An exposed β-sheet poses a double chemical problem for a binder: its edge offers backbone groups that need hydrogen-bond partners, while its face mixes nonpolar side chains with polar ones that are costly to take out of water. The site considered here, on a YncE family protein from Paraburkholderia, is built mostly of such strands.

Target sequence: MPIDHATHRLFVNMRDKNEVGVIDLRTRRLTAVWQVPGPSRNSAMAFDSKSGRLFIGARDPGKLYVMNASDGSIIQSLDIVNTSDDMAVDPAHHHLYITGSTGLDVVDPVGADQYAVKQHVDTFGGKTSVYIPSLQRFYVVHTKGRDAAMAGLQVFSVR

Starting minibinder, 64 residues: SRKIKKEGVFVTQKEHLEAFKKTKKGKITKENFNLFLGLARKLSKLHPDFNFEEIKKELEKMLQ

In silico complex, binder last:
């Protein structure tokens, strides 16, 4: 559940409704409900305070929605990894990392209000991930399966 | 060069801890400690050979 500290807002996925709830942390009130395009269910969400962008992953088919956090308008949609579970933004470089059942997508800004998938990496079905900005390291956990003989931790450096 | 580069795949708890030690700063800090705990919890859910309490104890030793 991402927090916009500058405006004291909490963004919440309204599971099974294709909605984002906006909660004012000072009053603890739901102040807005924003629509996310369907039919895919939204799952992962990240916020970049410098750009004012809210990023919402949808699972099947894999979609990324770029939302204006001021009014909930959809700026862009693009195809990403399927069945996304985790998403992280690098606020210094605006890199967005999205892990799903089909791998890891690195999404970058490519203009005003435009984003593109710049890199795709196989993760052996691993869709659970953490980005640690202070270390410039990205971590993916995968389970034993047809794409991996053993469960493991994949470690990535970022630039 | 690429924006993200795979540095390794680590399958044992010992290898996992070595991956944490290869940080850019070479240390577990108060700032990143909670992020590593979050990762350790995810690992212990998905990999039965990863013990969260043992990983937590090792991370606490490195915090110094």
């Amino acid at each position: 559940m991402p927090i916009d500290h500058a405006t004291h807002r909490l963004f919440v996925n309204m599971r099974d409704k294709n909605e984002v709830g906006v909660i004012d942390l000072r009053t603890r009130r739901l102040t807005a409900v924003w629509q996310v395009p369907g039919p895919s269910r939204n799952s992962a969400m990240a916020f970049d305070s410098k750009s004012g962008r809210l990023f919402i992953g949808a699972r099947d088919p894999g979609k990324l929605y770029v939302m204006n956090a001021s009014d909930g308008s959809i700026i862009q949609s693009l195809d990403i990894v399927n069945t996304s579970d985790d998403m992280a933004v690098d606020p210094a470089h605006h890199h967005l990392y999205i892990t799903g059942s089909t791998g890891l997508d690195v999404v970058d800004p490519v203009g005003a209000d435009q984003y593109a998938v710049k890199q795709h990496v196989d993760t052996f079905g691993g869709k659970t991930s953490v980005y640690i900005p202070s270390l410039q390291r990205f971590y993916v956990v995968h389970t034993k399966g047809r794409d991996a003989a053993m469960a493991g931790l994949q470690v990535f450096s970022v630039r | 060069s690429r924006k993200i580069k795979k540095e390794g795949v680590f399958v044992t708890q010992k290898e996992h801890l070595e991956a944490f030690k290869k940080t850019k700063k070479g240390k577990i800090t108060k700032e990143n400690f909670n992020l590593f705990l979050g990762l350790a919890r995810k690992l212990s859910k998905l990999h039965p050979d990863f013990n969260f309490e043992e990983i937590k104890k090792e991370l606490e030793k490195m915090l110094q």

All structures and outcomes below are computed from models of the interface, and none is measured. The binder lays a strand alongside target residues 153 to 157 and rests two helices against the sheet. Residues numbered up to 64 are the binder's here, and higher numbers are the target's. Each round is compared with the baseline, the best design so far.

Round 1 makes the edit H47F in a binder loop, where His47 touches target Ala151 and hydrogen-bonds to its backbone. Predicted binding is weaker. The variant cannot be placed reliably, perhaps because phenylalanine has no ring nitrogen to make that bond.

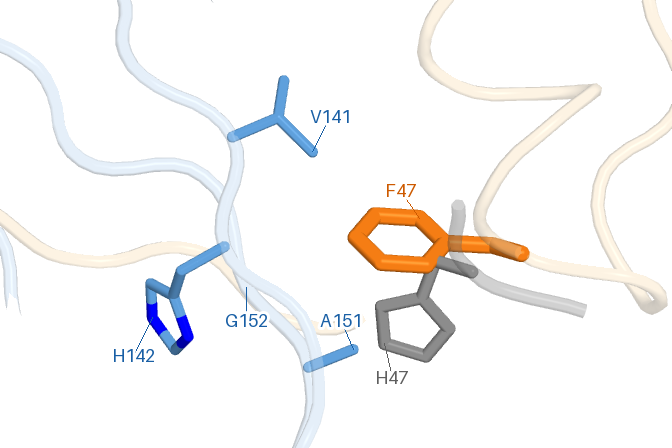
H47F near target Val141, His142 and Ala151, with the old side chain gray, the new one orange and target residues blue. In every panel, a dashed line is a polar contact in that particular model; the text follows the consensus of the predictions, so the two can differ.

Round 2, F36N, replaces a ring in the binder's second helix that lies against target Ile132, Leu135 and Tyr139. The edit is predicted to be deleterious. No dependable arrangement emerges; a small amide probably covers this nonpolar patch poorly.

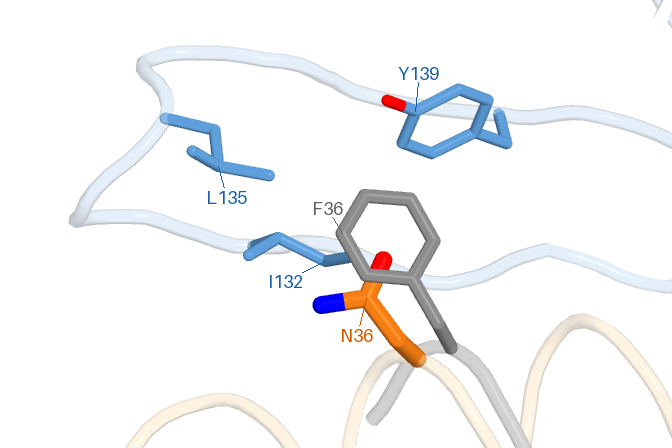
F36N beside target Ile132, Leu135 and Tyr139.

In round 3, K22W alters a loop lysine with no consistent target contact. The computed effect is neutral, and the baseline stands. Trp22 meets target Arg137 and forms a backbone hydrogen bond with it, but binder Lys3 loses its salt bridge to Asp108, which may offset the gain.

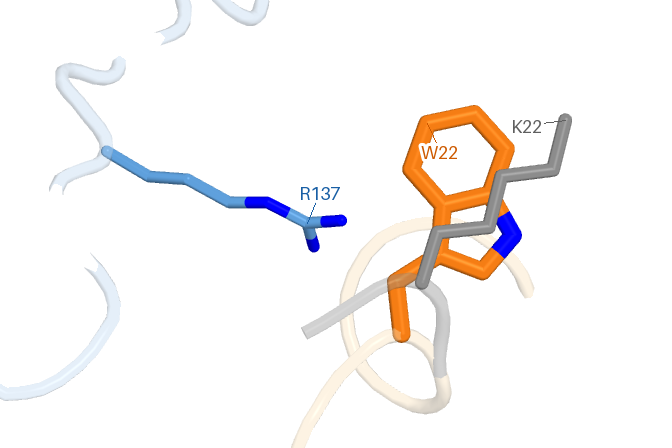
K22W beside target Arg137.

Round 4 introduces G38K in the second helix, where Gly38 makes no lasting contact with the target. Predicted binding is far stronger, and this becomes the baseline. Lys38 reaches target Val130, as binder Leu35 now does too. Lysine's methylene groups can cover nonpolar surface, and replacing a flexible glycine probably steadies the helix.

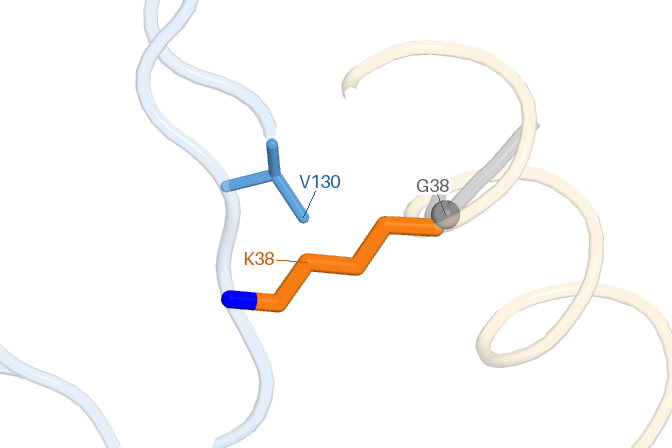
G38K beside target Val130.

Round 5, L39H, changes the neighboring leucine, which rests on target Val130 and Tyr139. The edit is computed to be strongly unfavorable. The complex is left uncertain, plausibly because a polar imidazole suits this hydrophobic spot badly.

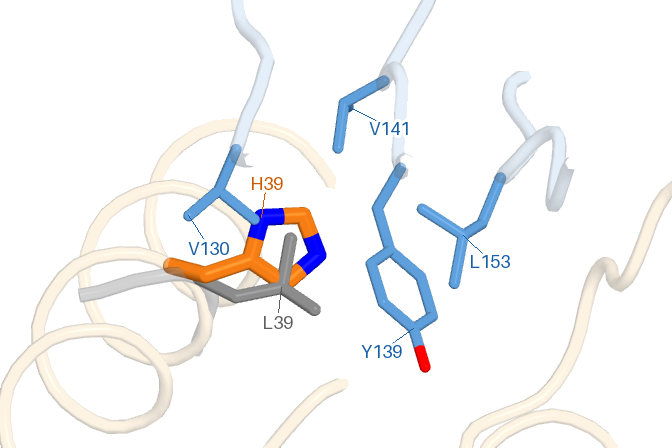
L39H among target Val130, Tyr139, Val141 and Leu153.

Round 6 tests K42H. Binder Lys42 forms a salt bridge with target Asp86, hydrogen-bonds to the Ser129 backbone and touches Thr128 and Val130. Predicted binding weakens. His42 hydrogen-bonds to Thr128 and meets Val141, while binder Lys38 takes over Asp86. Binder Leu46 loses both Thr128 and Val141, suggesting that the ring displaces useful packing.

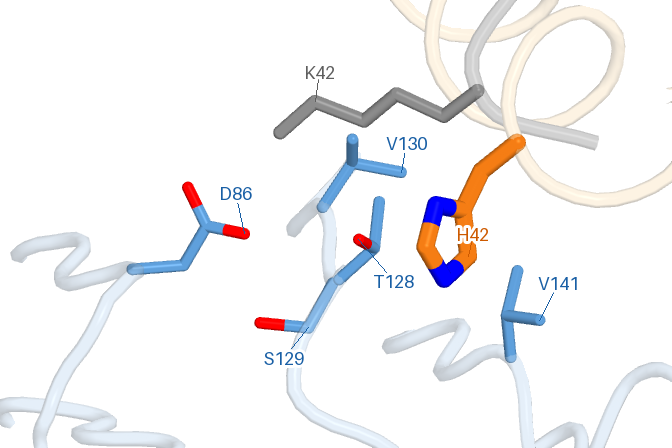
K42H near target Asp86, Thr128 and Val141.

Round 7 places I4N in the binder's strand. Ile4 nestles among target Leu104, Val106, Phe138, Phe156 and Val158, with a backbone hydrogen bond to Gln119. This is predicted to be highly deleterious, and the binder has no well-defined placement. Asparagine would probably give up its water in this pocket without finding polar partners.

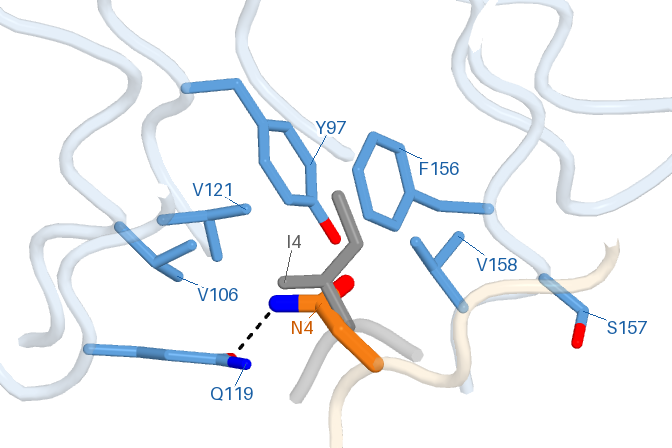
I4N among target Val106, Gln119, Phe156 and Val158.

In round 8, N32R lengthens a second-helix residue that hydrogen-bonds to target Ser134. The computed result is unfavorable. Arg32 keeps that bond and spreads over Ile132 and Leu135, which lose contact with binder Leu35 and Phe36, respectively. Arginine seems to compete with neighbors better suited to the patch.

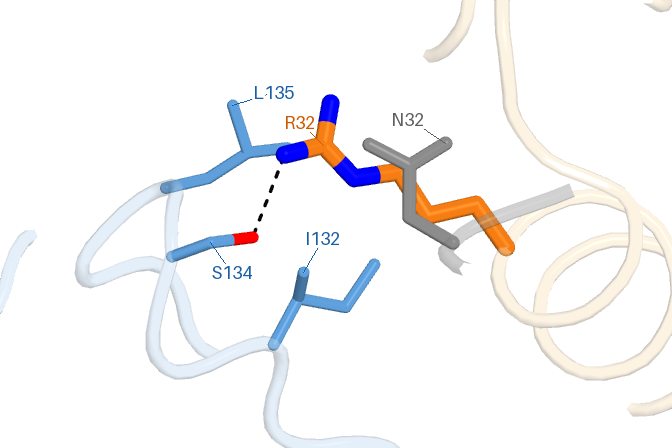
N32R beside target Ile132, Ser134 and Leu135.

Round 9, K6G, removes a strand side chain that hydrogen-bonds to target Gln154 and lies across Phe156. Binding is predicted to be weaker. Gly6 only grazes Val155 and Phe156, and its flexibility may also loosen the strand.

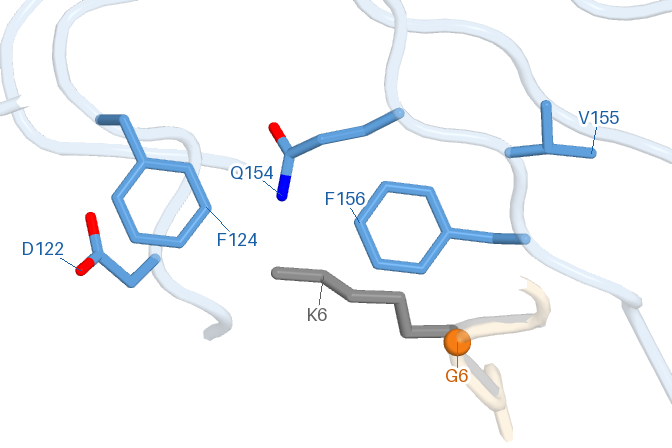
K6G near target Gln154, Val155 and Phe156.

Round 10 revisits Leu39, still against target Val130 and Tyr139, with L39A. Predicted binding is much weaker, with no trustworthy geometry. Taken with the histidine result, this suggests that the position needs both bulk and nonpolar character.

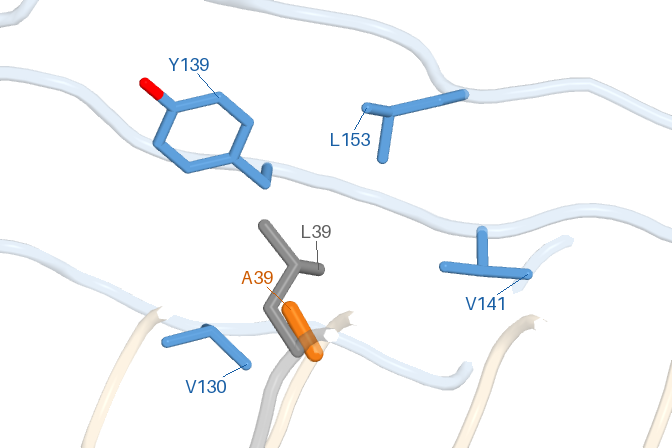
L39A among target Val130, Tyr139, Val141 and Leu153.

Round 11 repeats F36N on the baseline carrying Lys38, where Phe36 touches target Ile132 and Leu135. Here it is computed to be strongly deleterious. The placement is again unresolved, and Lys38 apparently cannot compensate for the missing ring.

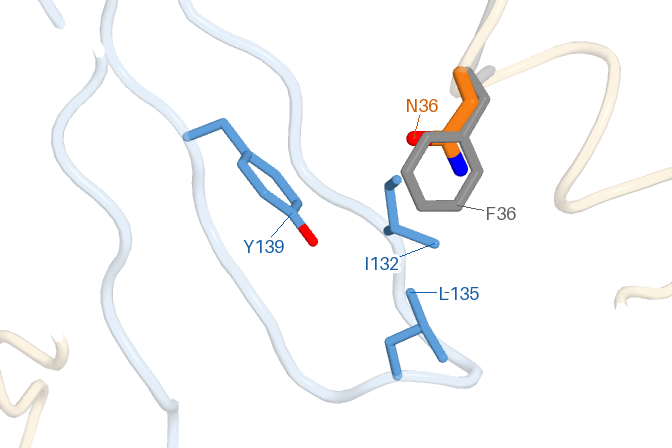
F36N near target Ile132, Leu135 and Tyr139.

Round 12 reverses a charge with R2E, at a loop residue that only brushes target Gln119 and Arg159. The edit is predicted to be beneficial and is carried forward. Glu2 is just as peripheral, but may replace repulsion from Arg159 with a loose attraction. The cause is uncertain, since other contacts shift: binder Ile4 gains target Tyr97, while Lys42 loses Asp86 and Lys5 approaches the like-charged Arg159.

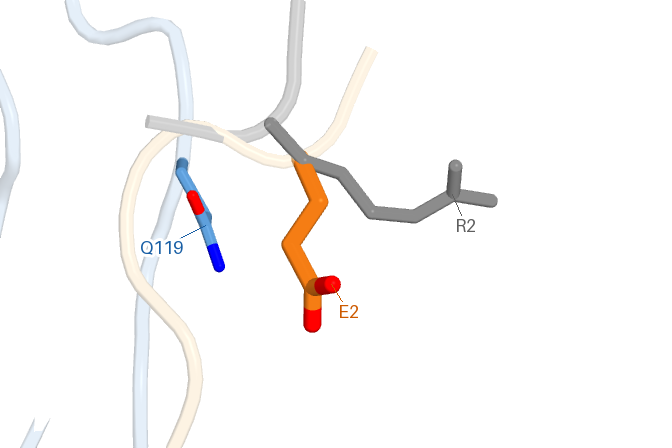
R2E beside target Gln119.

In round 13, H16V changes a first-helix histidine that leans on target Leu153. Predicted binding is stronger, giving a new baseline. Val16 keeps the contact and is probably a better nonpolar match for leucine. Binder Lys5 also ceases to crowd Arg159.

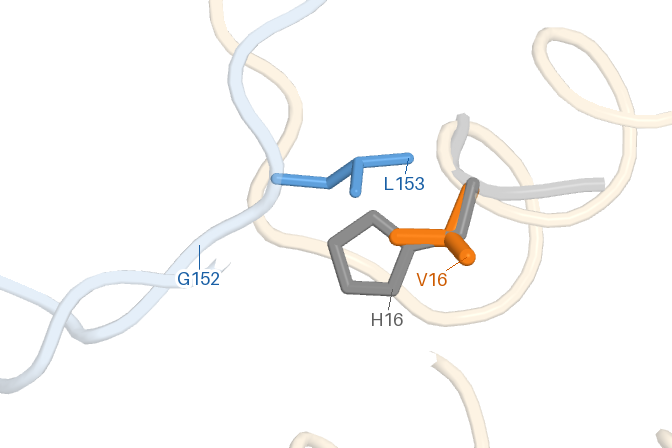
H16V beside target Gly152 and Leu153.

Round 14, V9T, puts a hydroxyl on a strand residue that contacts target Gln154. The prediction is neutral, so valine stays. Thr9 skims His142, Leu153 and Gln154; both side chains are β-branched and probably support the strand similarly.

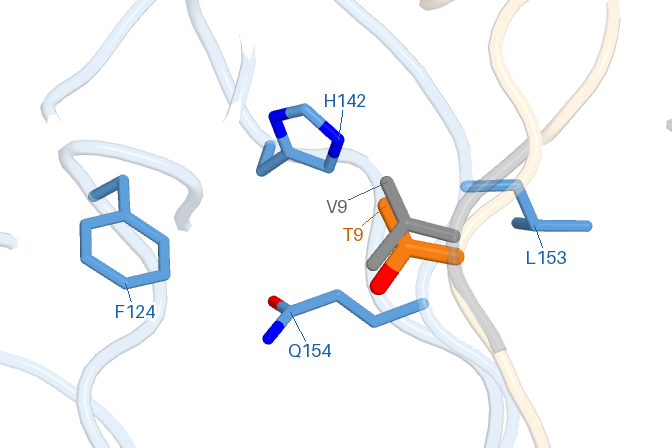
V9T near target His142, Leu153 and Gln154.

Round 15 applies E2N to the glutamate at the fringe of target Gln119 and Arg159. Predicted binding is essentially unchanged, and Glu2 remains. Asn2 makes the same faint contacts, so a negative charge appears unnecessary.

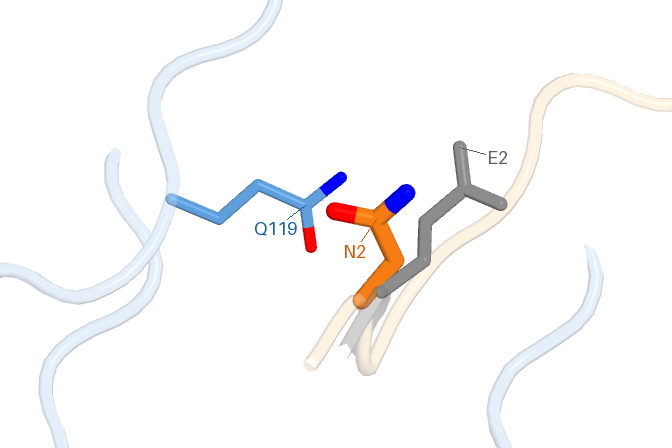
E2N beside target Gln119.

Round 16 makes F10Y, where Phe10 pairs its backbone with target Leu153 and sets its ring on Val155. The edit is computed to be neutral and is not kept. Tyr10 preserves both interactions, and its hydroxyl seems to add nothing.

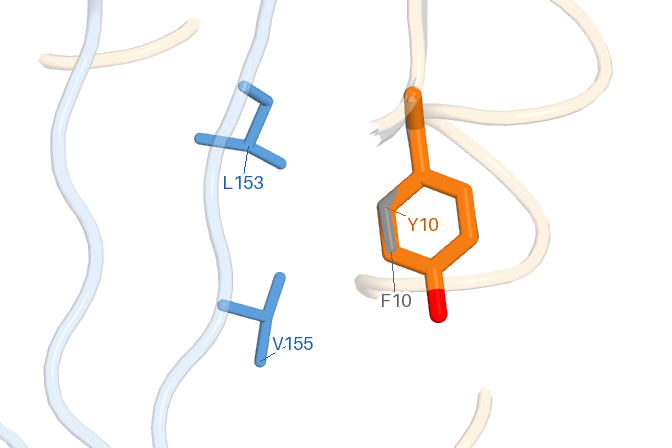
F10Y beside target Leu153 and Val155.

Round 17 tries E2L, again replacing the glutamate loosely adjoining target Gln119 and Arg159. The predicted effect is neutral, leaving the baseline in place. Leu2 settles against Gln119 to no net advantage. Since glutamate, asparagine and leucine fare alike, the earlier benefit probably came from removing arginine.

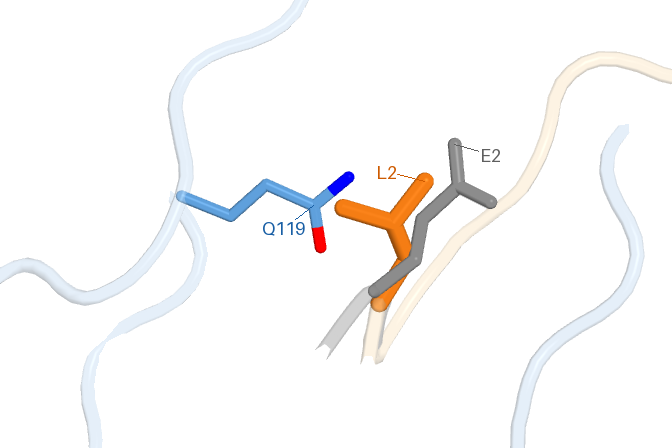
E2L beside target Gln119.

In round 18, F10I replaces the ring on target Val155, at the residue whose backbone pairs with Leu153. The edit is computed to be favorable and joins the baseline. Ile10 retains both interactions, so its own contacts do not explain the gain. Unlike phenylalanine and tyrosine, it is β-branched, which may suit this strand better.

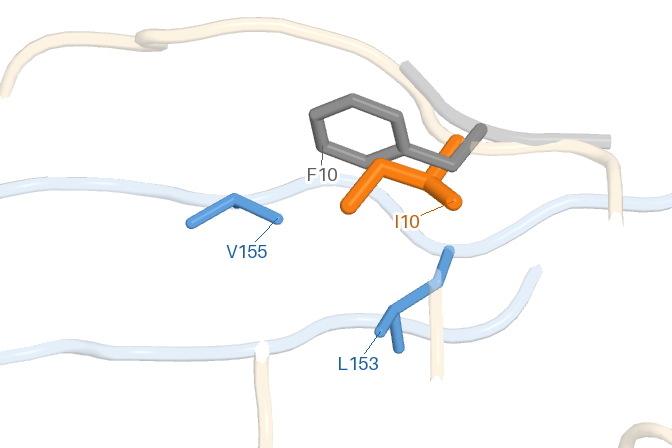
F10I beside target Leu153 and Val155.

Round 19, L35E, alters a second-helix leucine spanning target Val130 and Ile132. Predicted binding is far weaker. Glu35 keeps only Ile132, and the salt bridge to target Asp86 passes from binder Lys38, which holds it in this baseline, to Lys42. The likely cost is stripping water from a carboxylate on nonpolar surface.

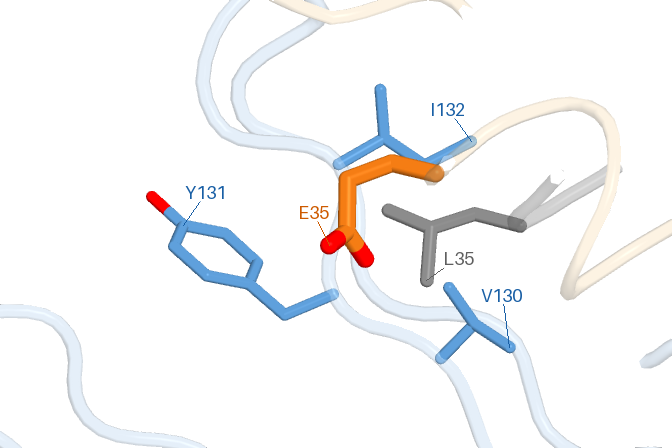
L35E near target Val130, Tyr131 and Ile132.

The best design of the series carries R2E+F10I+H16V+G38K. Its interface is modelled with confidence, and its predicted binding is far stronger than that of the start.

Final sequence: SEKIKKEGVIVTQKEVLEAFKKTKKGKITKENFNLFLKLARKLSKLHPDFNFEEIKKELEKMLQ

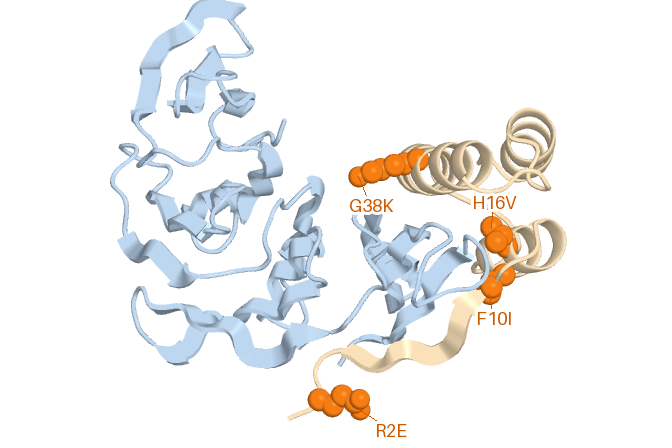
The whole final complex, with the target pale blue, the binder pale orange and side chains that differ from the start as orange spheres.

The predictions favor a binder whose strand pairs with target Leu153, Val155 and Ser157. Along that strand, they favor isoleucine at position 4 to fill the hydrophobic pocket, lysine over glycine at 6 to reach Gln154 and Phe156, and isoleucine over an aromatic ring at 10.

On the sheet face and the short helix beside it, they favor substantial nonpolar side chains at binder positions 35, 36 and 39, covering target Val130, Ile132, Leu135 and Tyr139, with valine at 16 against Leu153. Lysine at 38 brings the largest predicted gain, and in the final model it both covers Val130 and pairs with Asp86. Around this core, binder Asn32, Lys42 and His47 are each preferred to the one alternative tried. The features to avoid are polar or undersized residues at the hydrophobic anchors, side chains that displace well-packed neighbors, and arginine at the otherwise tolerant position 2.